How does a small helical protein hold on to a surface that is partly greasy and partly charged? The site we are looking at sets tryptophan, methionine and leucine side chains close to arginines and a glutamate, and any partner has to accommodate both kinds of chemistry. It belongs to ribosomal RNA large subunit methyltransferase H from an unclassified Anderseniella.

Here is the target sequence: MKLTIAAIGRMKAGPMAELVDTYAQRTRQVGRQAGISALNVVDFAESRKTSASARAAEEAALLIDAAPSGAVLIVLDERGKSFNTAEFAGIIKKELESGTQDLVFAVGGPDGHAPEIRKNARYMVSFGHMTWPHMLARVLLAEQIYRVVTILVNHPYHRD

And here is our starting minibinder, 64 residues long: MSSEERKERYRRFRDRFSPEQQEMLDRLYDHTKDYYMYEEGLSEEEAEEAVLELLLAIEEQLRQ

Backbone model:
Amino acid sequence: MKLTIAAIGRMKAGPMAELVDTYAQRTRQVGRQAGISALNVVDFAESRKTSASARAAEEAALLIDAAPSGAVLIVLDERGKSFNTAEFAGIIKKELESGTQDLVFAVGGPDGHAPEIRKNARYMVSFGHMTWPHMLARVLLAEQIYRVVTILVNHPYHRD
Amino acid sequence: MSSEERKERYRRFRDRFSPEQQEMLDRLYDHTKDYYMYEEGLSEEEAEEAVLELLLAIEEQLRQ
């Protein structure tokens, strides 16, 4: 199964980009044992439309188009279900067992998600209140994915 | 900046978030510290300093 983080906002070089890359590389390395063949991180520029709803709609189209045919879409949204790490690992394990080829995590921009992307989501997940700066949300997601993969392979990194 | 000054600045940053968000930041801190210890071979003290510096650099990047 290939994992993809599809996110709105170009992440500048710096500590957040380095941390995302670190966890993405480690996920690729550890994930082979669990049947996870890749973790890709793709970003898109924020929309330049003049209204928040128009920006969110343009961004939703980019995120939906990042998902290959037959991909399972997981949307990060404040309206989503708040999962502990074990419950989040349960989602990933279920998709592995179901033979899902592509699992895509959609991270919105500052304007949040348009309704169109919610209609495409298999899962809606929350990091509590979605008041995180959207770049920090991507860092937290990358770490959570790595942690889930370490649980699936019983790696020492996971100690909860 | 001294270790205690870094800890104090990080506490002020962390305190801006909700209790749920603080738990997520604490997990990021602990897990990134463990990454430095087990994957980079740092001592616990070295890993704590490295994580704290990294999280404060993130806080500064978010201000920009």

Every structure and change in binding that follows is a computer prediction, with nothing measured at the bench.

We begin with F17Y, and predicted affinity is higher. This binder loop position rests against the target's W132 both before and after. Tyrosine keeps the aromatic ring and adds a hydroxyl, which has no evident partner. The binder's D34 also gains contact with target Y157, but the reason for the improvement is unclear. This mutant becomes the running best.

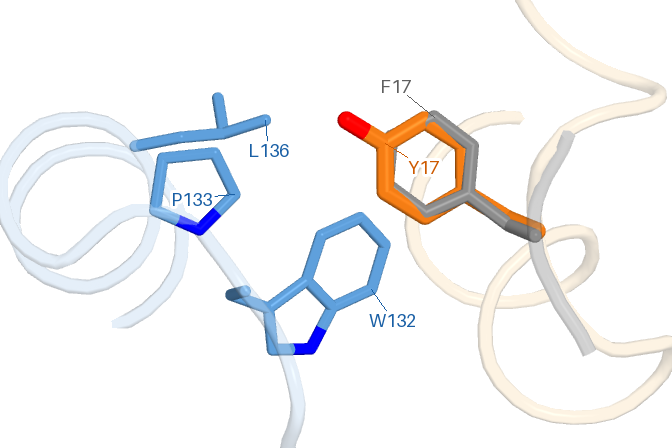
F17Y beside target W132, P133 and L136, with the old side chain gray, the new one orange and target residues blue. Throughout, dashed lines are the polar contacts of just the one model drawn; a bond that most other predictions lack is treated as absent in the text.

L28E makes predicted affinity far lower. The leucine, on the binder's second helix, lies against target V139, L140 and E143, whereas the mutant cannot be placed with confidence. Glutamate would probably bury a charge among hydrocarbon groups, right beside another acid. We keep leucine.

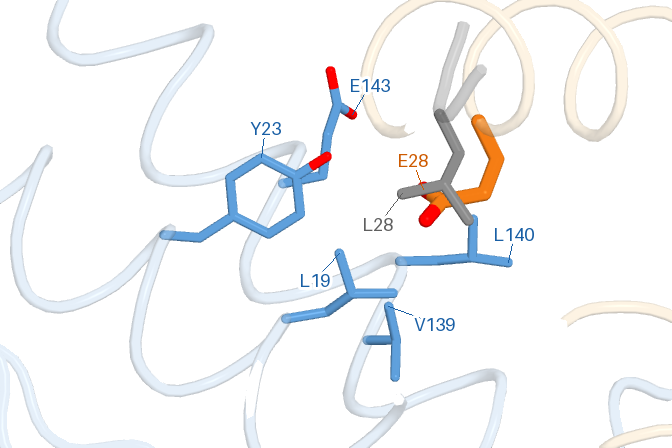
L28E with target V139, L140 and E143.

Pair L28Y with I58L, and predicted affinity is far lower, with no reliable binding mode. Tyrosine may be too bulky for the leucine's place, while the edit on the third helix moves a branch in a side chain that touches target P15 and M16. Either could be responsible, and neither stays.

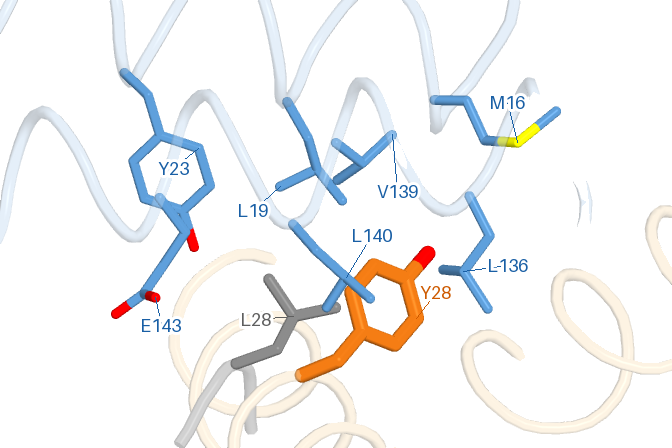
L28Y with target L19, V139, L140 and E143.

For M24Y with H31Y, predicted affinity is much lower. In the running best, the binder's M24 nestles against target F127, W132 and L140, and its H31 hydrogen-bonds to target E143 and lies against R147. The mutant has no dependable arrangement to inspect. Crowding by either larger ring is plausible, and we drop both.

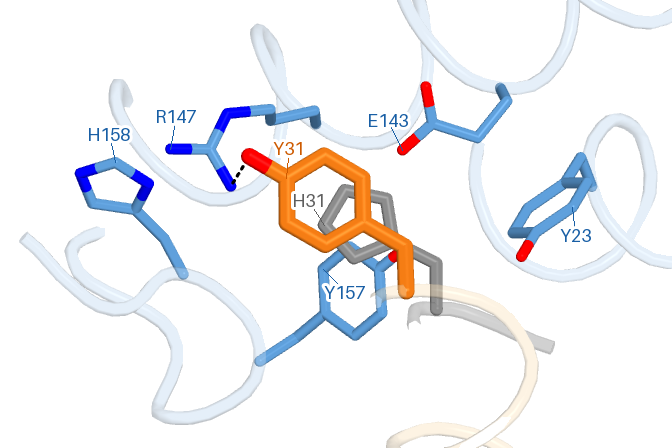
H31Y with target E143, R147 and Y157.

L54V with I58Y leaves predicted affinity about the same. On the third helix, position 54 trades target P15 and L19 for M16, while position 58 leaves P15, keeps M16 and reaches M135 and L136. The whole binder shifts, gaining contact around target M130 but losing its hold on E143. Gains and losses seem to cancel, so the running best stands.

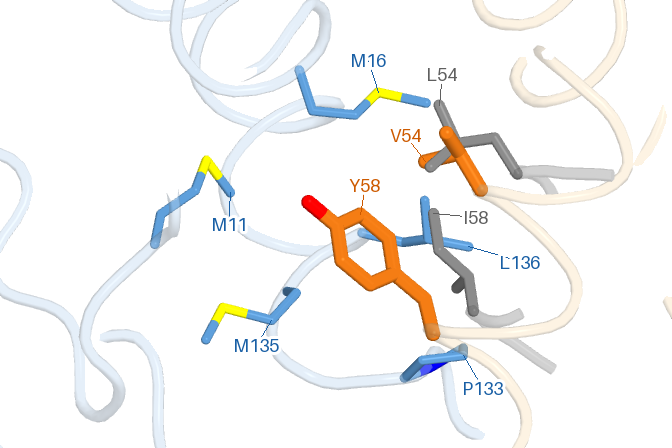
I58Y and L54V near target M16, M135 and L136, with the old binder laid onto the new pose.

Next comes E20L with Q21I, for which predicted affinity is far lower. On the second helix, E20 touches target G128 and hydrogen-bonds to the backbone of H129, and Q21 leans on W132. With both replaced, the binder's placement becomes uncertain. Hydrocarbon side chains cannot hydrogen-bond to that target loop, which may be the trouble. We discard the pair.

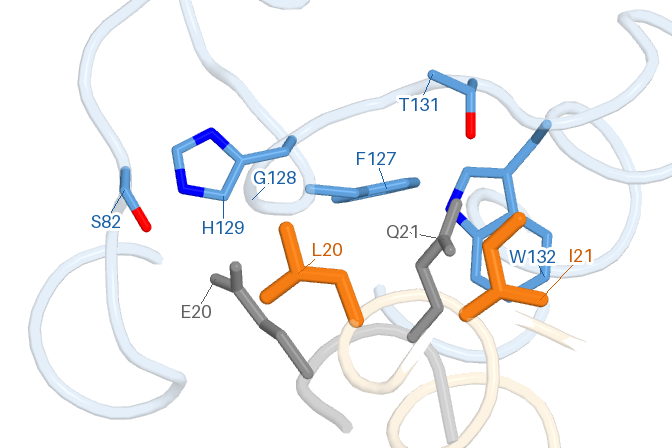
Q21I and E20L on the earlier design's pose, near target G128, H129 and W132.

Y17F with L62V gives much lower predicted affinity and no trustworthy complex. The first edit simply restores the starting phenylalanine, which sat against target W132, so suspicion falls on the second. The binder's L62, on the third helix, reaches target M16 and L136, and valine may be too short to do so. Both edits are dropped.

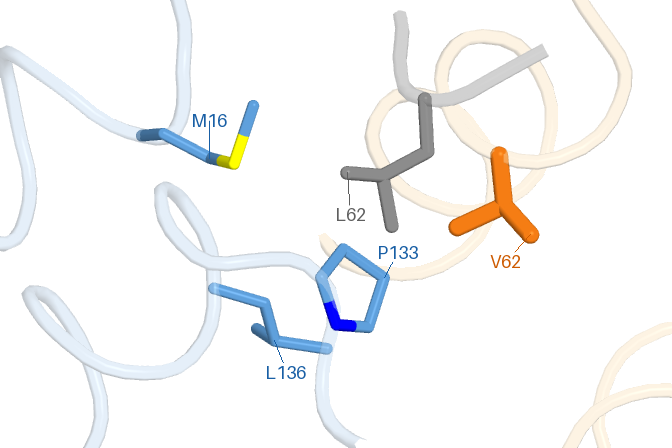
L62V on the earlier design's pose, with target M16, P133 and L136.

Now M24F, on its own: predicted affinity is far lower. Methionine fits among target F127, W132 and L140, but with phenylalanine no convincing fit emerges. Since the tyrosine mutant also fared badly, I infer that this space suits a flexible chain better than a rigid ring. Methionine stays.

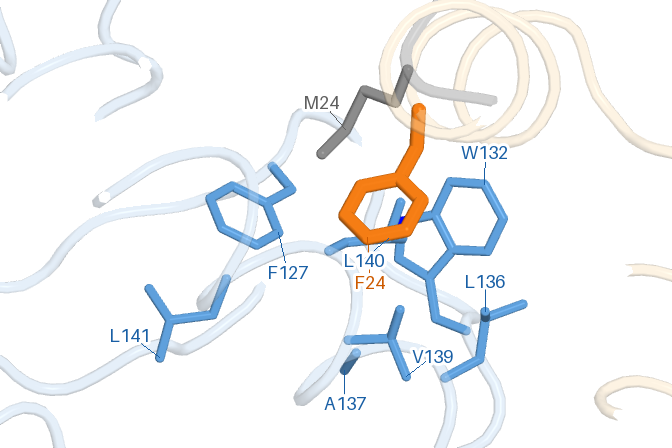
M24F on the earlier design's pose, with target F127, W132 and L140.

With E20S and L54Y, predicted affinity falls far below the running best, and the binding mode is unresolved. Serine may not reach the target's H129 backbone as glutamate does, and tyrosine may crowd target P15 and L19, where leucine sits. We cannot separate these effects, and we keep neither edit.

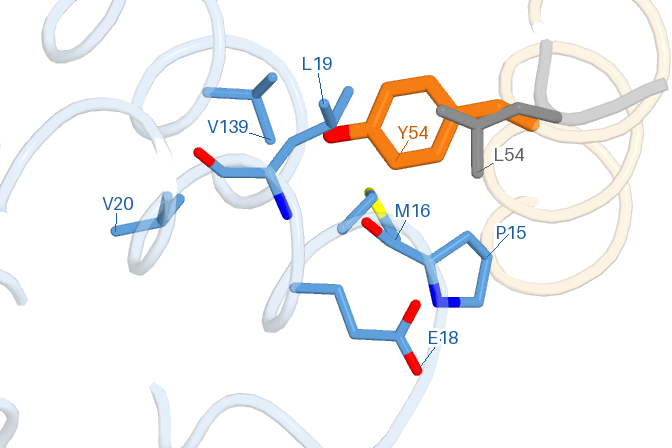
L54Y on the earlier design's pose, with target P15, M16 and L19.

The single edit L25F yields far lower predicted affinity. This second-helix leucine lies against target W132, and the mutant finds no well-defined position. An aromatic ring might sound like a natural partner for tryptophan, but here it probably has the wrong size or shape. Leucine remains.

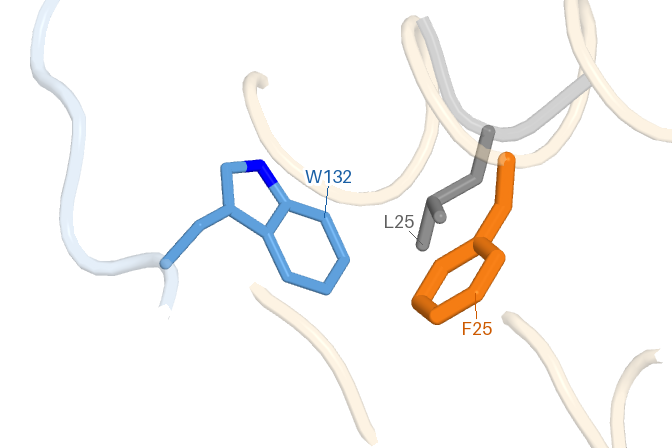
L25F beside target W132.

Combine H31G with E39D, and predicted affinity is higher. Glycine gives up the histidine's contacts with target E143, R147 and Y157, and its backbone hydrogen-bonds to target Y23. Further along the second helix, where glutamate only grazed target R26, aspartate forms a salt bridge with it. The binder's M24 also reaches target Q144, and its Q21 and R27 gain hydrogen bonds to target M130 and R147. Losing bulk may let the helix settle, though the salt bridge could equally explain the gain. Both edits enter the running best.

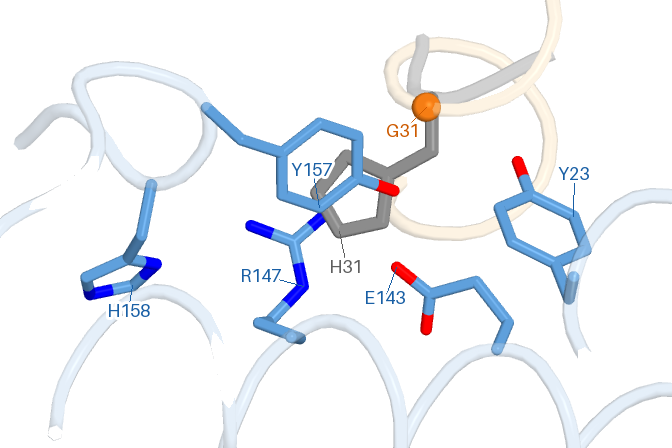
H31G with target Y23, E143, R147 and Y157.

Predicted affinity is lower with E20N. The glutamate only brushes target G128 and H129 in the running best, and asparagine makes no consistent contact at all. Length or negative charge may matter here, although such light contact hardly explains the loss. We retain glutamate.

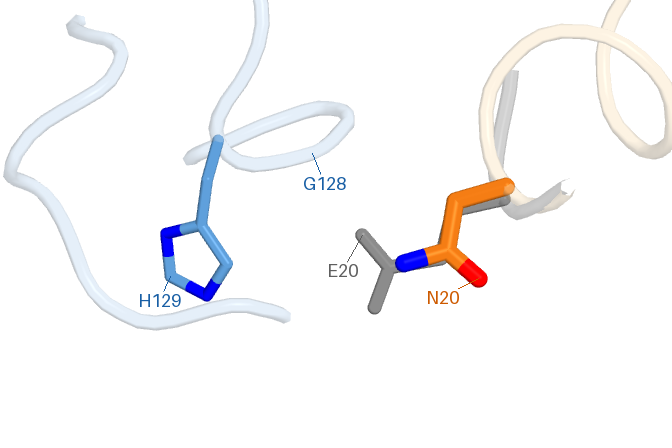
E20N near target G128 and H129.

T32V together with D34S brings higher predicted affinity. Both lie on the second helix. Valine swaps threonine's hydroxyl for a methyl, exchanging hydrogen bonds with target Y23 for nonpolar contact with L19. Serine gives up a salt bridge to target R26, but stays against Y157 and hydrogen-bonds to its backbone. The binder's Y38 now meets target P156, while its G31 loses the bond to Y23. Each new side chain seems to suit its neighbour, and the credit cannot be divided. This is the new running best.

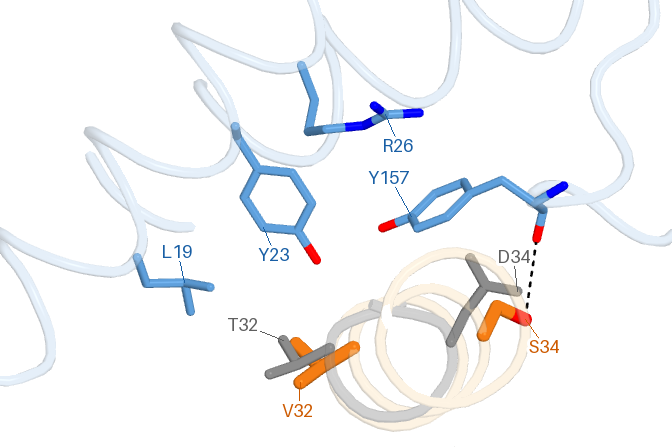
T32V and D34S with target L19, Y23, R26 and Y157.

For E20R with V32A, predicted affinity is far lower. Glutamate, by now hydrogen-bonded to target H129, gives way to an arginine that contacts target F83, N84 and Q144 instead. Alanine only skims target P15 and L19. The binder shifts, its M24 leaves target W132, and its R27 has a like charge nearby in target R147. The new hydrogen bonds apparently fail to make up for all this, and we drop both edits.

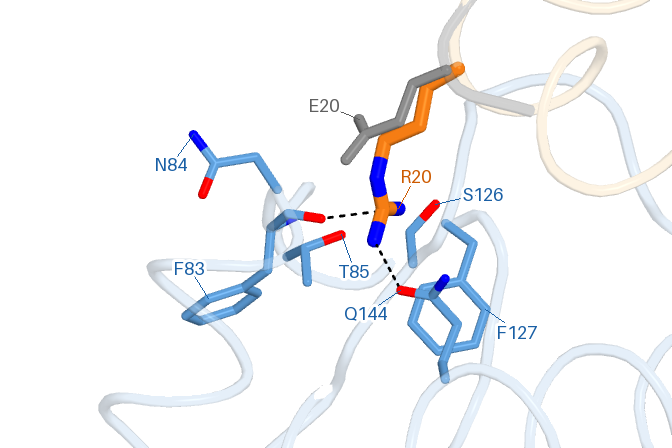
E20R near target F83, N84 and Q144, with the old binder laid onto the new pose.

E20D with L25F also has far lower predicted affinity, and no credible docking. Aspartate keeps the charge but shortens the reach toward target H129. Because L25F, next to target W132, was damaging alone, this tells us little about aspartate. Neither is kept.

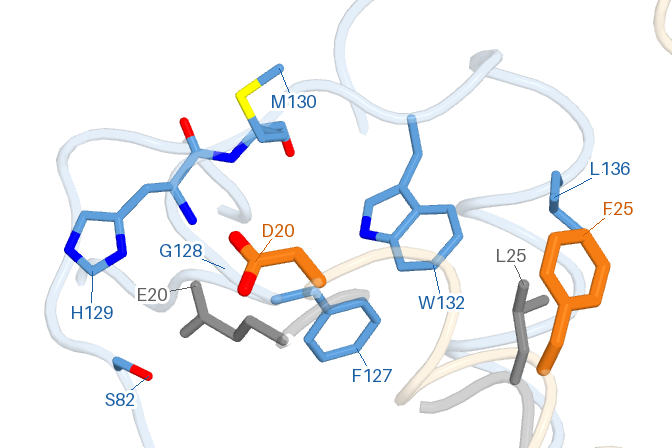
E20D and L25F on the earlier design's pose, with target G128, H129 and W132.

Take L28Y with Q61K: predicted affinity is much lower, and the complex is poorly defined. The binder's Q61, on the third helix, lies along target G14, P15 and M16 and hydrogen-bonds to the M16 backbone, a bond lysine may not reproduce. Tyrosine may again overfill the space by target V139 and L140, though it is never tested alone. The running best is unchanged.

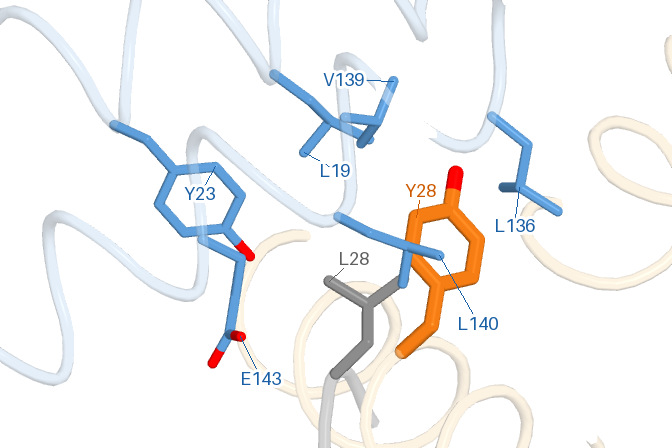
L28Y with target V139, L140 and E143.

The best design overall therefore carries F17Y, H31G, T32V, D34S and E39D, with a confidently modelled interface and far higher predicted affinity than the start.

Its sequence is: MSSEERKERYRRFRDRYSPEQQEMLDRLYDGVKSYYMYDEGLSEEEAEEAVLELLLAIEEQLRQ

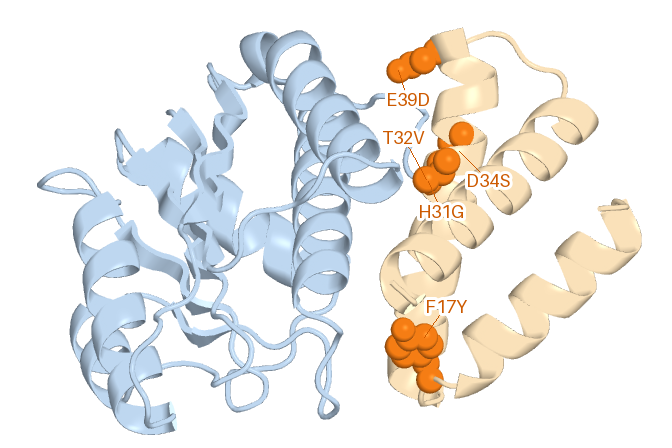
The final complex, with the target pale blue, the binder pale orange and side chains that differ from the start as orange spheres.

So what does this target want? The predictions favor a closely fitted nonpolar core on the binder's second helix: flexible methionine at 24 and leucines at 25 and 28, covering target F127, W132, V139 and L140. Tyrosine at 17 adds to the cover on W132. On the third helix, L54, I58 and L62 meet target P15, M16, L19 and L136, although valine at 54 with tyrosine at 58 is tolerated.

Around that core, they favor keeping glutamate at 20 and glutamines at 21 and 61, which hydrogen-bond to the target's backbone. They also favor two pairs of edits, each tested only together: glycine at 31 with an aspartate at 39 that meets target R26, and valine at 32 against target L19 with serine at 34 against target Y157. They argue against aromatic rings at 24 and 25, an acid at 28 and asparagine at 20, and less firmly against tyrosine at 28 or a shorter chain at 62.